# Designing a nanobody for a DUF6922 domain-containing protein

How does a binder grip a surface that mixes oily side chains, charged groups and exposed backbone? It must cover the nonpolar parts while compensating polar groups for the water they lose. That is the problem posed by this site on a DUF6922 domain-containing protein from unclassified Spirochaetota. Every structure and binding effect described here is computed, not measured.

Target sequence: MLYNFSMDSWINNLSPELFWDVLQSEINPEKHERWLVERVLQRGRWEDWLLVRANYGKNRLRNLSPQLKLDPKAENFLKIYCGT

Starting nanobody: QVQLQESGGGLVQAGGSLTLSCAVSGLSISTTNIGWFRQAPGKEREFVAAIRYSGGTTYYTDSVKGRFTISRDNAKNTVFLQMNSLKPEDTAVYYCAAPRVPNRPSDPPYDEGGYWGQGTQVTVSS

Backbone model:
């Protein structure tokens, strides 16, 4: 089993430096969805975004979007992705 | 009042070395994580390295792995960034930072509500 799948959590496949200030093992994608999406959009690699996209999906990200505090670049990216 | 003060920047030839220091007052580094970030002209600030207060776990961005080493001295309340094999692309202002709330997601995110130093210039000539 590859490291990325040893715990059955896609969070463990994200770039570890995204979690320098928190305990990565304590991040729950349901509980911390706003924090996680903000962090990935503002400081993640393309591969990190692909994981977020695959695991949340467009409808969930669209519903979440109004609650996010994003810099202008990340905000515009997500607006384009989500449409309207 | 929490203050972070970077020092040790300067001019250095490619292949050279520098040691940056982040002196912290107003909080103990034995109870908070410390990160290093850098900002080159015309670029967004980017993560470089970090050290956790518990267990000593370190993080590095890929471009500096094997060349930079982060360490700390709890007695001096200071975190260090040893930079070896410097390249012109390492030229930037280097900042140290501490999260307002250790080990928990911030609201707002850490980089919006954390503590930052004033920065120290590192210039690497080719």
């Amino acid at each position: 089993m590859l490291y990325n799948f040893s715990m059955d959590s896609w969070i463990n496949n994200l770039s570890p430096e995204l979690f320098w200030d928190v305990l990565q093992s304590e991040i729950n994608p349901e509980k911390h969805e706003r924090w996680l999406v903000e962090r990935v959009l503002q400081r993640g690699r393309w591969e990190d975004w692909l994981l977020v996209r695959a695991n949340y999906g467009k409808n969930r990200l669209r519903n979440l979007s109004p609650q996010l505090k994003l810099d202008p670049k990340a905000e515009n990216f997500l607006k384009i992705y989500c449409g309207t | 009042q929490v203050q972070l003060q970077e020092s040790g920047g300067g001019l250095v030839q490619a292949g050279g070395s520098l040691t940056l220091s982040c002196a912290v007052s107003g909080l103990s580094i034995s109870t908070t994580n410390i990160g290093w970030f850098r900002q080159a002209p015309g670029k967004e600030r980017e993560f470089v390295a970090a050290i956790r207060y518990s267990g000593g776990t370190t993080y590095y961005t890929d471009s500096v792995k094997g060349r930079f080493t982060i360490s700390r001295d709890n007695a001096k309340n200071t975190v260090f960034l040893q930079m070896n094999s410097l390249k012109p692309e390492d030229t930037a202002v280097y900042y140290c930072a501490a999260p307002r709330v250790p080990n928990r997601p911030s609201d707002p995110p850490y980089d919006e509500g954390g503590y930052w130093g004033q920065g120290t210039q590192v210039t690497v000539s080719s």

Numbering is sequential along each chain, and residues are the binder's unless marked as the target's. Each variant is made from the running best, initially the starting nanobody, and replaces it only by coming out ahead.

## G to T at position 35, R to D at 52, E to A at 112

R52 in CDR2 hydrogen-bonds to the backbone of target F19, W20 and V22, while G35 grazes target W20 and E112 target K69. What follows from replacing all three?

Predicted affinity falls sharply, and no reliable pose emerges. D cannot donate R's hydrogen bonds, a plausible cause that this variant does not isolate.

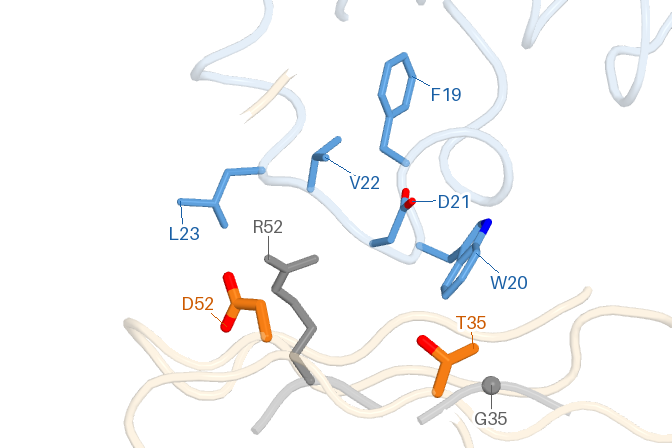
R to D at position 52 and G to T at 35 beside target F19 through L23, with old side chains gray, new ones orange and target residues blue. The close-ups each come from a single predicted structure, whose polar contacts are dashed; some don't hold up in repeat predictions, and the text doesn't count them.

## I to G at position 34, Y to H at 59, P to V at 109

Y59 in CDR2 rests against target P16 and W20, I34 skims target W20, and P109 has no stable contact. How does this combination fare?

It comes out far behind in the prediction, without a dependable pose. Reduced packing or a loosened fold could be responsible.

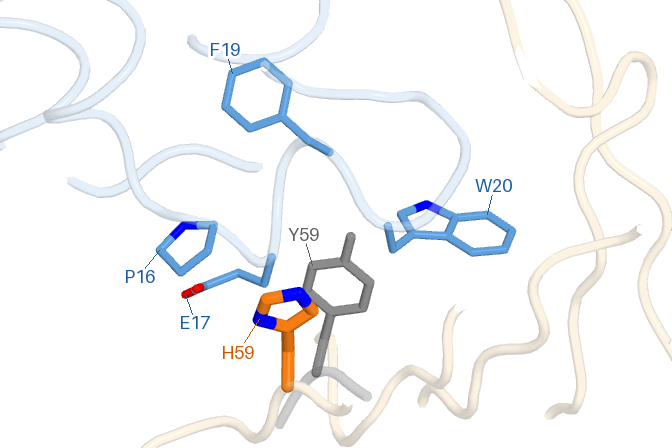
Y to H at position 59 near target P16 and W20.

## I to E at position 34, P to F at 99, P to A at 108

In CDR3, P99 lies against target W20 and D21, while P108 lacks a steady partner. With I34, which skims target W20, also replaced, what happens?

The modelled interaction gets much weaker and its geometry uncertain. Removing prolines may loosen CDR3, and a charge at 34 may disturb the core.

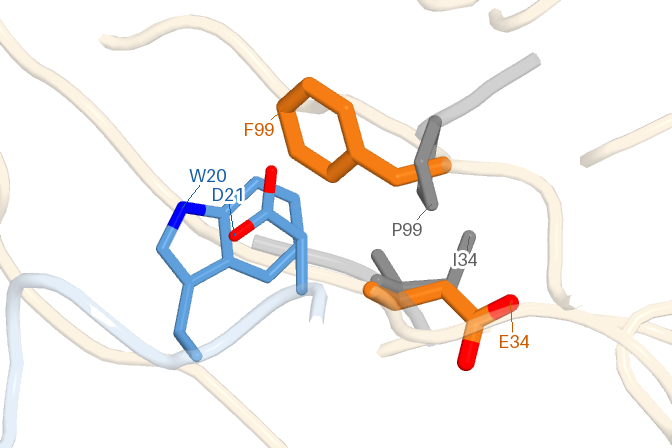
P to F at position 99 and I to E at 34, overlaid on the earlier pose beside target W20 and D21.

## N to D at position 33

N33 in CDR1 touches target W20 and hydrogen-bonds to its backbone. What does a similarly shaped acid do?

It is predicted to impair binding severely, leaving no trustworthy pose. A negative charge probably sits poorly near backbone carbonyls and target D21.

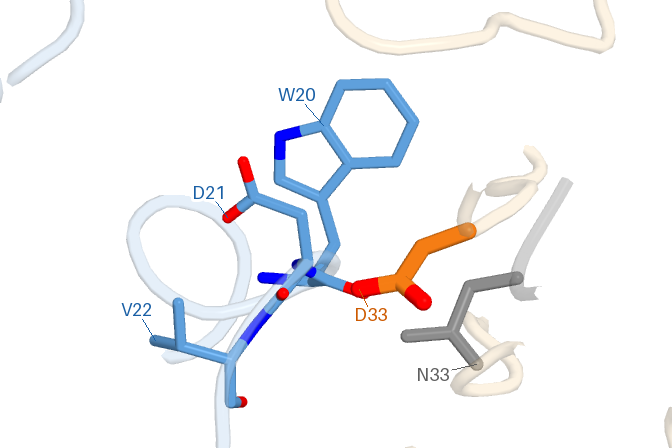
N to D at position 33 beside target W20 and D21.

## N to F at position 33

What if a ring replaces the same amide against target W20?

Predicted affinity falls steeply, and the binder cannot be placed reliably. F is probably too bulky for this space.

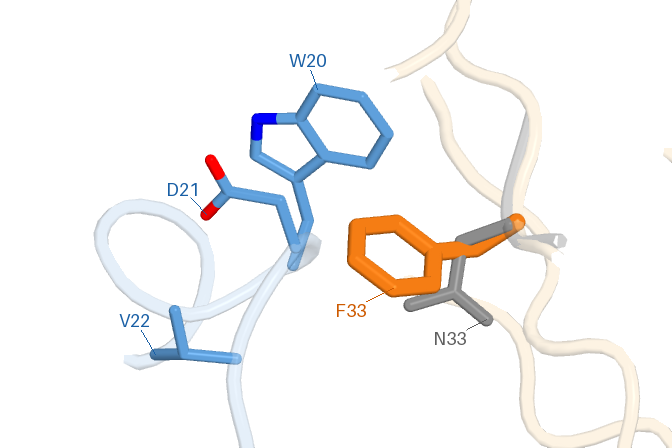
N to F at position 33, overlaid on the earlier pose near target W20.

## N to D at position 103

N103 in CDR3 pairs its backbone with that of target D21 and leans on target L23. How does an acid fare here?

The edit is predicted to improve binding and joins the running best. D103 keeps both contacts and adds a backbone hydrogen bond to target L23. The side chain does not make that bond, so it may help indirectly, through loop shape or charge.

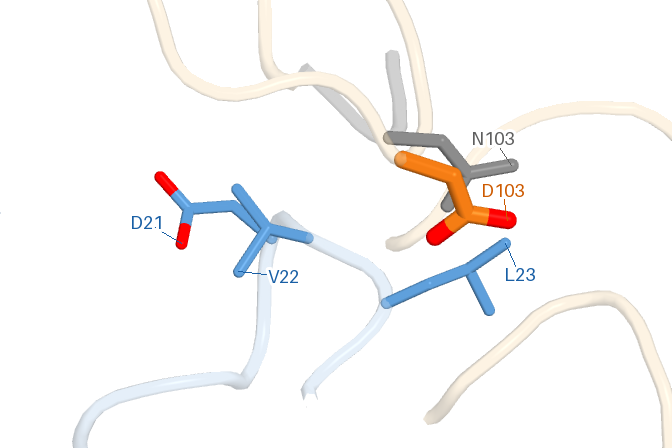
N to D at position 103 beside target D21 and L23.

## D to Y at position 103

D103 now bonds to the backbone of target D21 and L23. What does a large aromatic change?

Predicted affinity stays about level, so D remains. Y103 has no lasting contact and P105 trades target V22 and W35 for target E26, but a new hydrogen bond from E112 to target W20 may compensate.

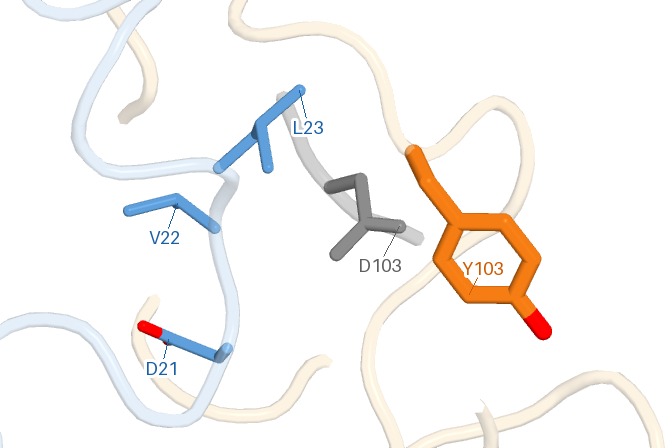
D to Y at position 103 near target D21 and L23.

## A to F at position 50

A50 in CDR2 sits against target W20. What comes of enlarging it?

The modelled interaction gets far weaker. F50 reaches target P16, E17 and W20, but the binder shifts, and N33 and F47 lose their packing against target W20. The ring seems to crowd out existing contacts.

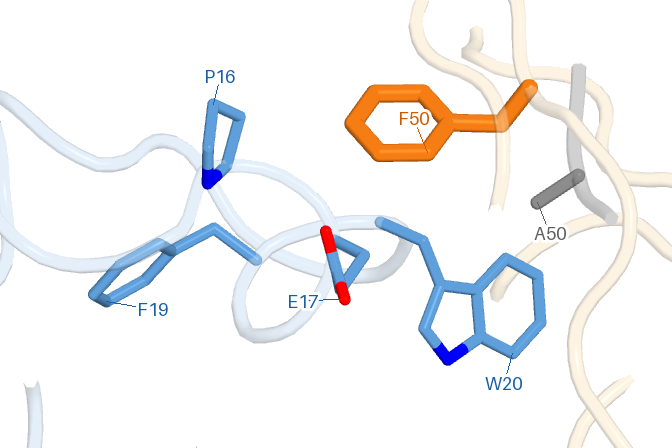
A to F at position 50 beside target P16, E17 and W20.

## Y to Q at position 59

In the running best, Y59 covers target P16, E17 and W20. How does a flexible amide compare?

It is predicted to diminish binding greatly, with no dependable pose. This patch probably needs the ring's broad face.

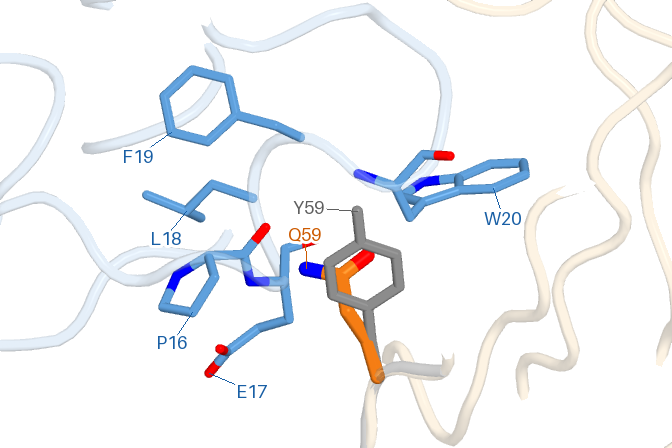
Y to Q at position 59, overlaid on the earlier pose near target P16, E17 and W20.

## G to F at position 114

G114 in CDR3 makes no consistent target contact. What does adding a ring do?

Predicted affinity rises, and F114 is carried forward. It settles against target W20 and D21, apparently filling space that G leaves empty.

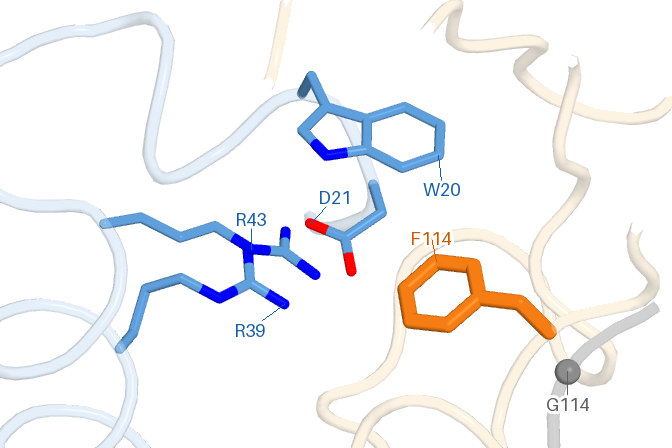
G to F at position 114 beside target W20 and D21.

## N to S at position 33, I to M at 34, D to E at 103

N33 touches target W20, I34 grazes it, and D103 meets target D21 and L23. What do three conservative edits yield?

The variant comes out far behind in the prediction. Its contacts are nearly unchanged and do not explain the loss.

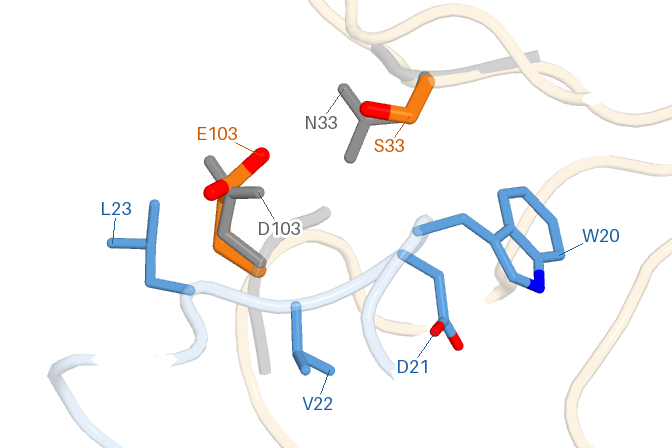
D to E at position 103 and N to S at 33 along target W20 through L23.

## P to A at position 105

P105 in CDR3 nestles among target V22, I27, H32 and W35. What happens without its ring?

The modelled interaction is about as strong, and P stays. A105 touches target E26 and makes a backbone hydrogen bond to target H32. P108 moves against target H32 and W35, and P109 against target D21, perhaps offsetting the lost packing.

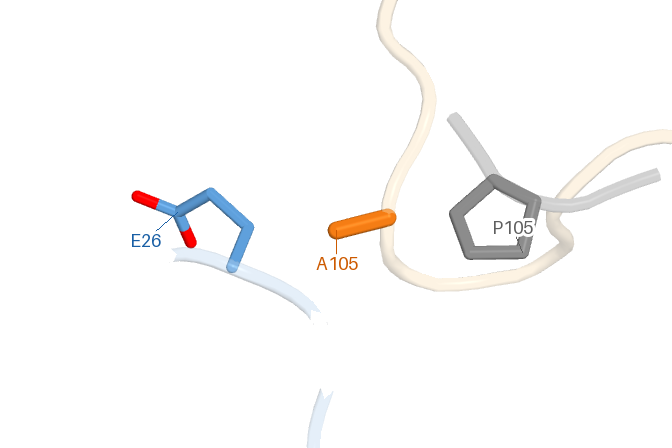
P to A at position 105 near target E26, with the old binder overlaid on the new pose.

## R to I at position 52, S to L at 106, P to A at 108

R52 holds the backbone of target F19, W20 and V22, S106 brushes target W35, and P108 has no steady partner. How do nonpolar replacements fare?

Predicted affinity falls sharply, and the pose shifts. I52 touches target W20 and L106 meets target I27, H32 and W35, but R52's hydrogen bonds vanish, as does D103's to target D21. The added packing seemingly cannot replace them.

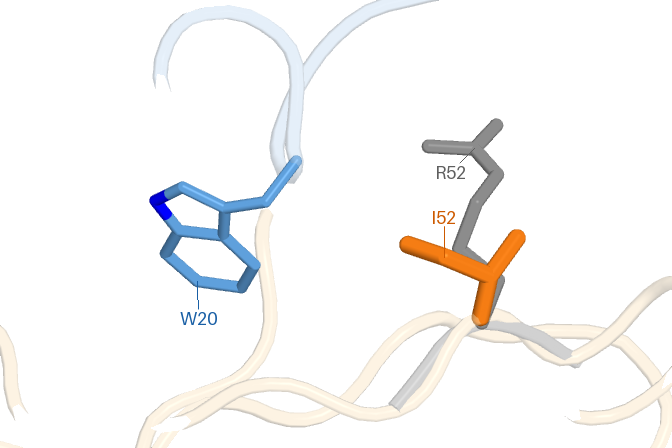
R to I at position 52 beside target W20, with the old binder overlaid on the new pose.

## G to L at position 35, R to Y at 52, Y to F at 59

All three old residues meet target W20: G35 faintly, R52 by hydrogen bonding and Y59 by packing. What is the joint effect?

The edits are predicted to impair binding heavily, and no pose is reliable. Crowding at 35 and lost bonds at 52 are both plausible, while F59 cannot be judged separately.

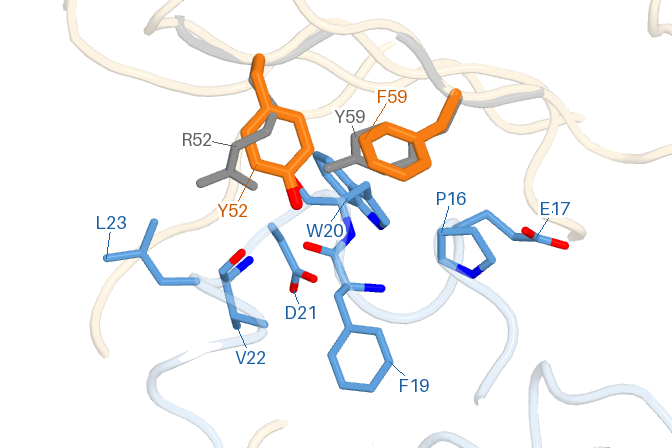
R to Y at position 52 and Y to F at 59, overlaid on the earlier pose near target P16, F19, W20 and V22.

## G to W at position 35

G35 in CDR1 only just reaches target W20. What does the largest side chain do there?

The modelled interaction gets much weaker, with no convincing placement. The absence of a side chain probably leaves room for the target's ring.

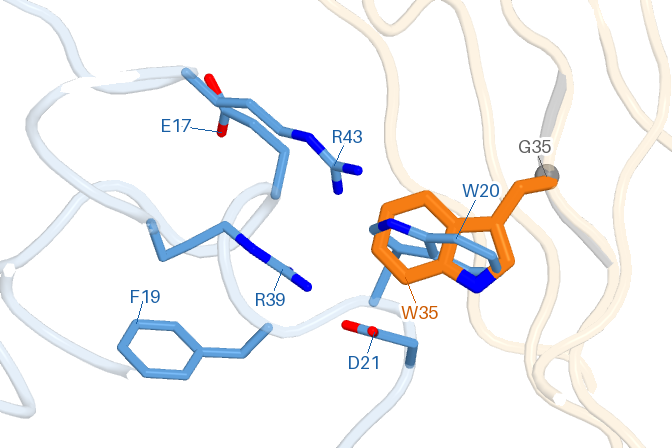
G to W at position 35, overlaid on the earlier pose beside target W20.

## N to S at position 33, P to E at 108, Y to D at 110

N33 touches target W20, P108 lacks a stable contact, and Y110 in CDR3 now lies against target Q42. How does this more acidic variant compare?

It is predicted to boost binding and becomes the running best. S33 still touches target W20, E108 grazes target K69, and D110 forms a salt bridge with target R43, though R52 loses its bond to target F19. Charge matching is a likely reason, but no edit is isolated.

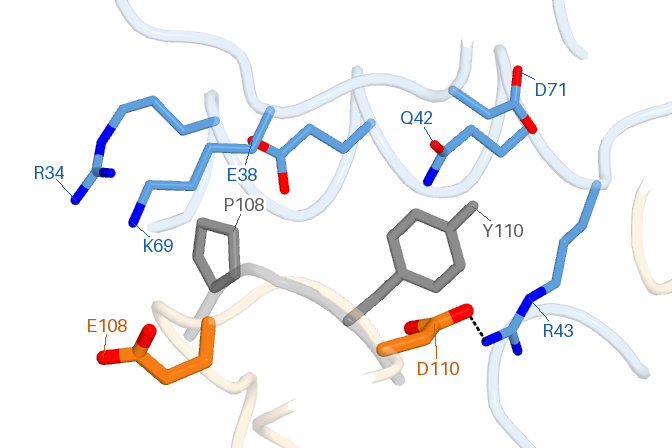
Y to D at position 110 and P to E at 108 near target Q42, R43 and K69.

## D to F at position 103

D103 pairs with the backbone of target D21 and L23 and leans on the latter. What does a nonpolar ring bring?

Predicted affinity falls. F103 keeps those contacts and S33 and R52 each gain a hydrogen bond, while P105 leaves target V22. These changes do not clearly explain the decline.

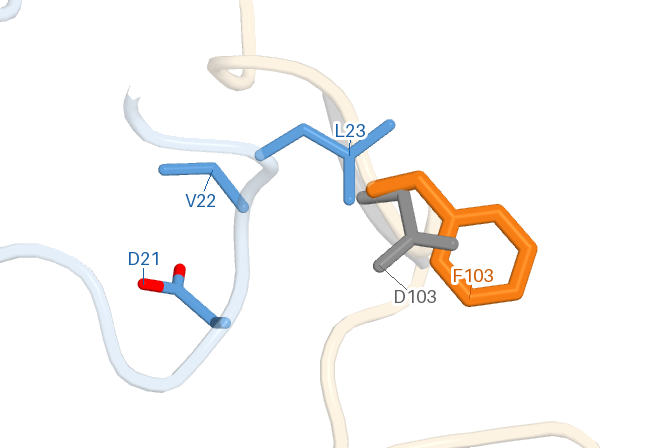
D to F at position 103 beside target D21 and L23.

## I to D at position 34, Y to S at 59, A to S at 97

I34 and A97 lightly touch target W20, while Y59 spans target P16, E17 and W20. What do small polar residues do?

They come out far behind in the prediction, without a credible pose. Losing the ring at 59 or burying a charge at 34 could account for it.

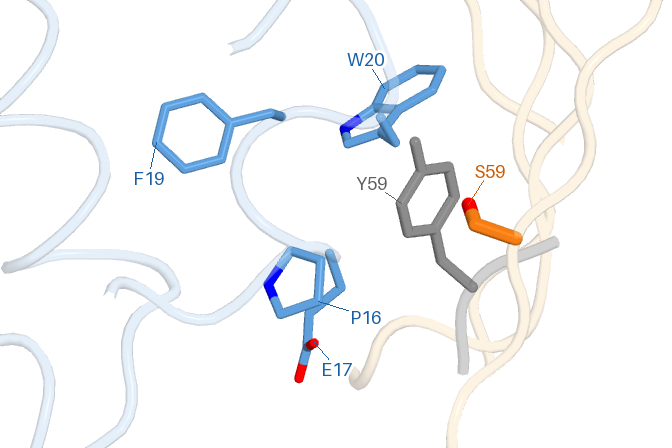
Y to S at position 59 near target P16, E17 and W20.

## S to N at position 33, E to G at 112, F to Y at 114

S33 touches target W20, E112 has no steady partner, and F114 covers target W20 and D21. Where does this variant land?

Predicted affinity is essentially unchanged, so the running best stands. Y114 keeps the packing and hydrogen-bonds to target D21, R39 and R43. N33 and R52 regain bonds to the target backbone, while D103 loses one. The new bonds may merely repay the cost of displacing water.

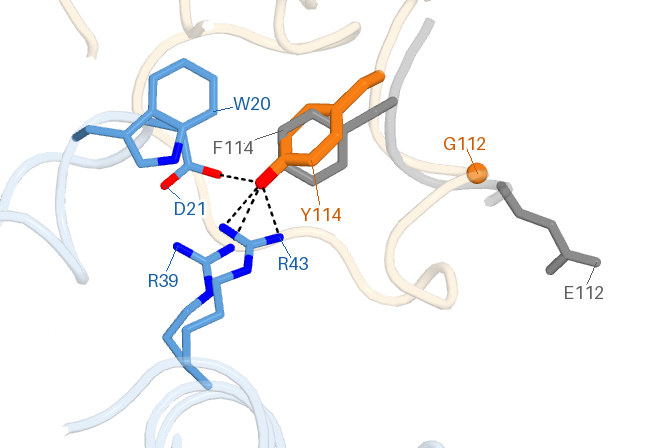
F to Y at position 114 and E to G at 112 near target W20, D21, R39 and R43.

## What this target wants from a binder

The overall best carries N to S at position 33, N to D at 103, P to E at 108, Y to D at 110 and G to F at 114. It comes out far ahead of the start in the prediction, with a confidently modelled interface.

Final sequence: QVQLQESGGGLVQAGGSLTLSCAVSGLSISTTSIGWFRQAPGKEREFVAAIRYSGGTTYYTDSVKGRFTISRDNAKNTVFLQMNSLKPEDTAVYYCAAPRVPDRPSDEPDDEGFYWGQGTQVTVSS

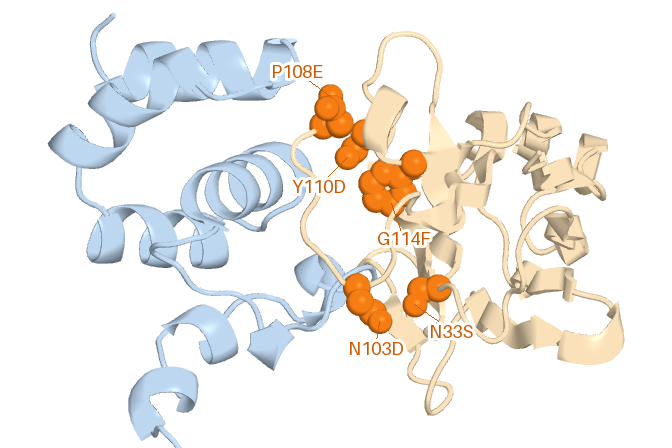
The final complex, with the target pale blue, the binder pale orange and side chains that differ from the start as orange spheres.

The predictions favor enclosing target W20 with aromatic residues at 37, 47, 59 and 114, together with P99, while G35, A50 and a small neutral S or N at 33 leave it room. They favor R52 for bonding to the target backbone and D103 alongside target D21 and L23. P105 covers the patch around target H32 and W35, although A does about as well. At the rim, acids suit the target's arginines: D62 pairs with target R45, D107 with target R34 and D110 with target R43.

The predictions disfavor bulk at 33, 35 or 50, an acid at 33, F at 103 and loss of the ring at 59. Replacing I34, R52 or P99 also looks risky, though that evidence comes only from combined edits.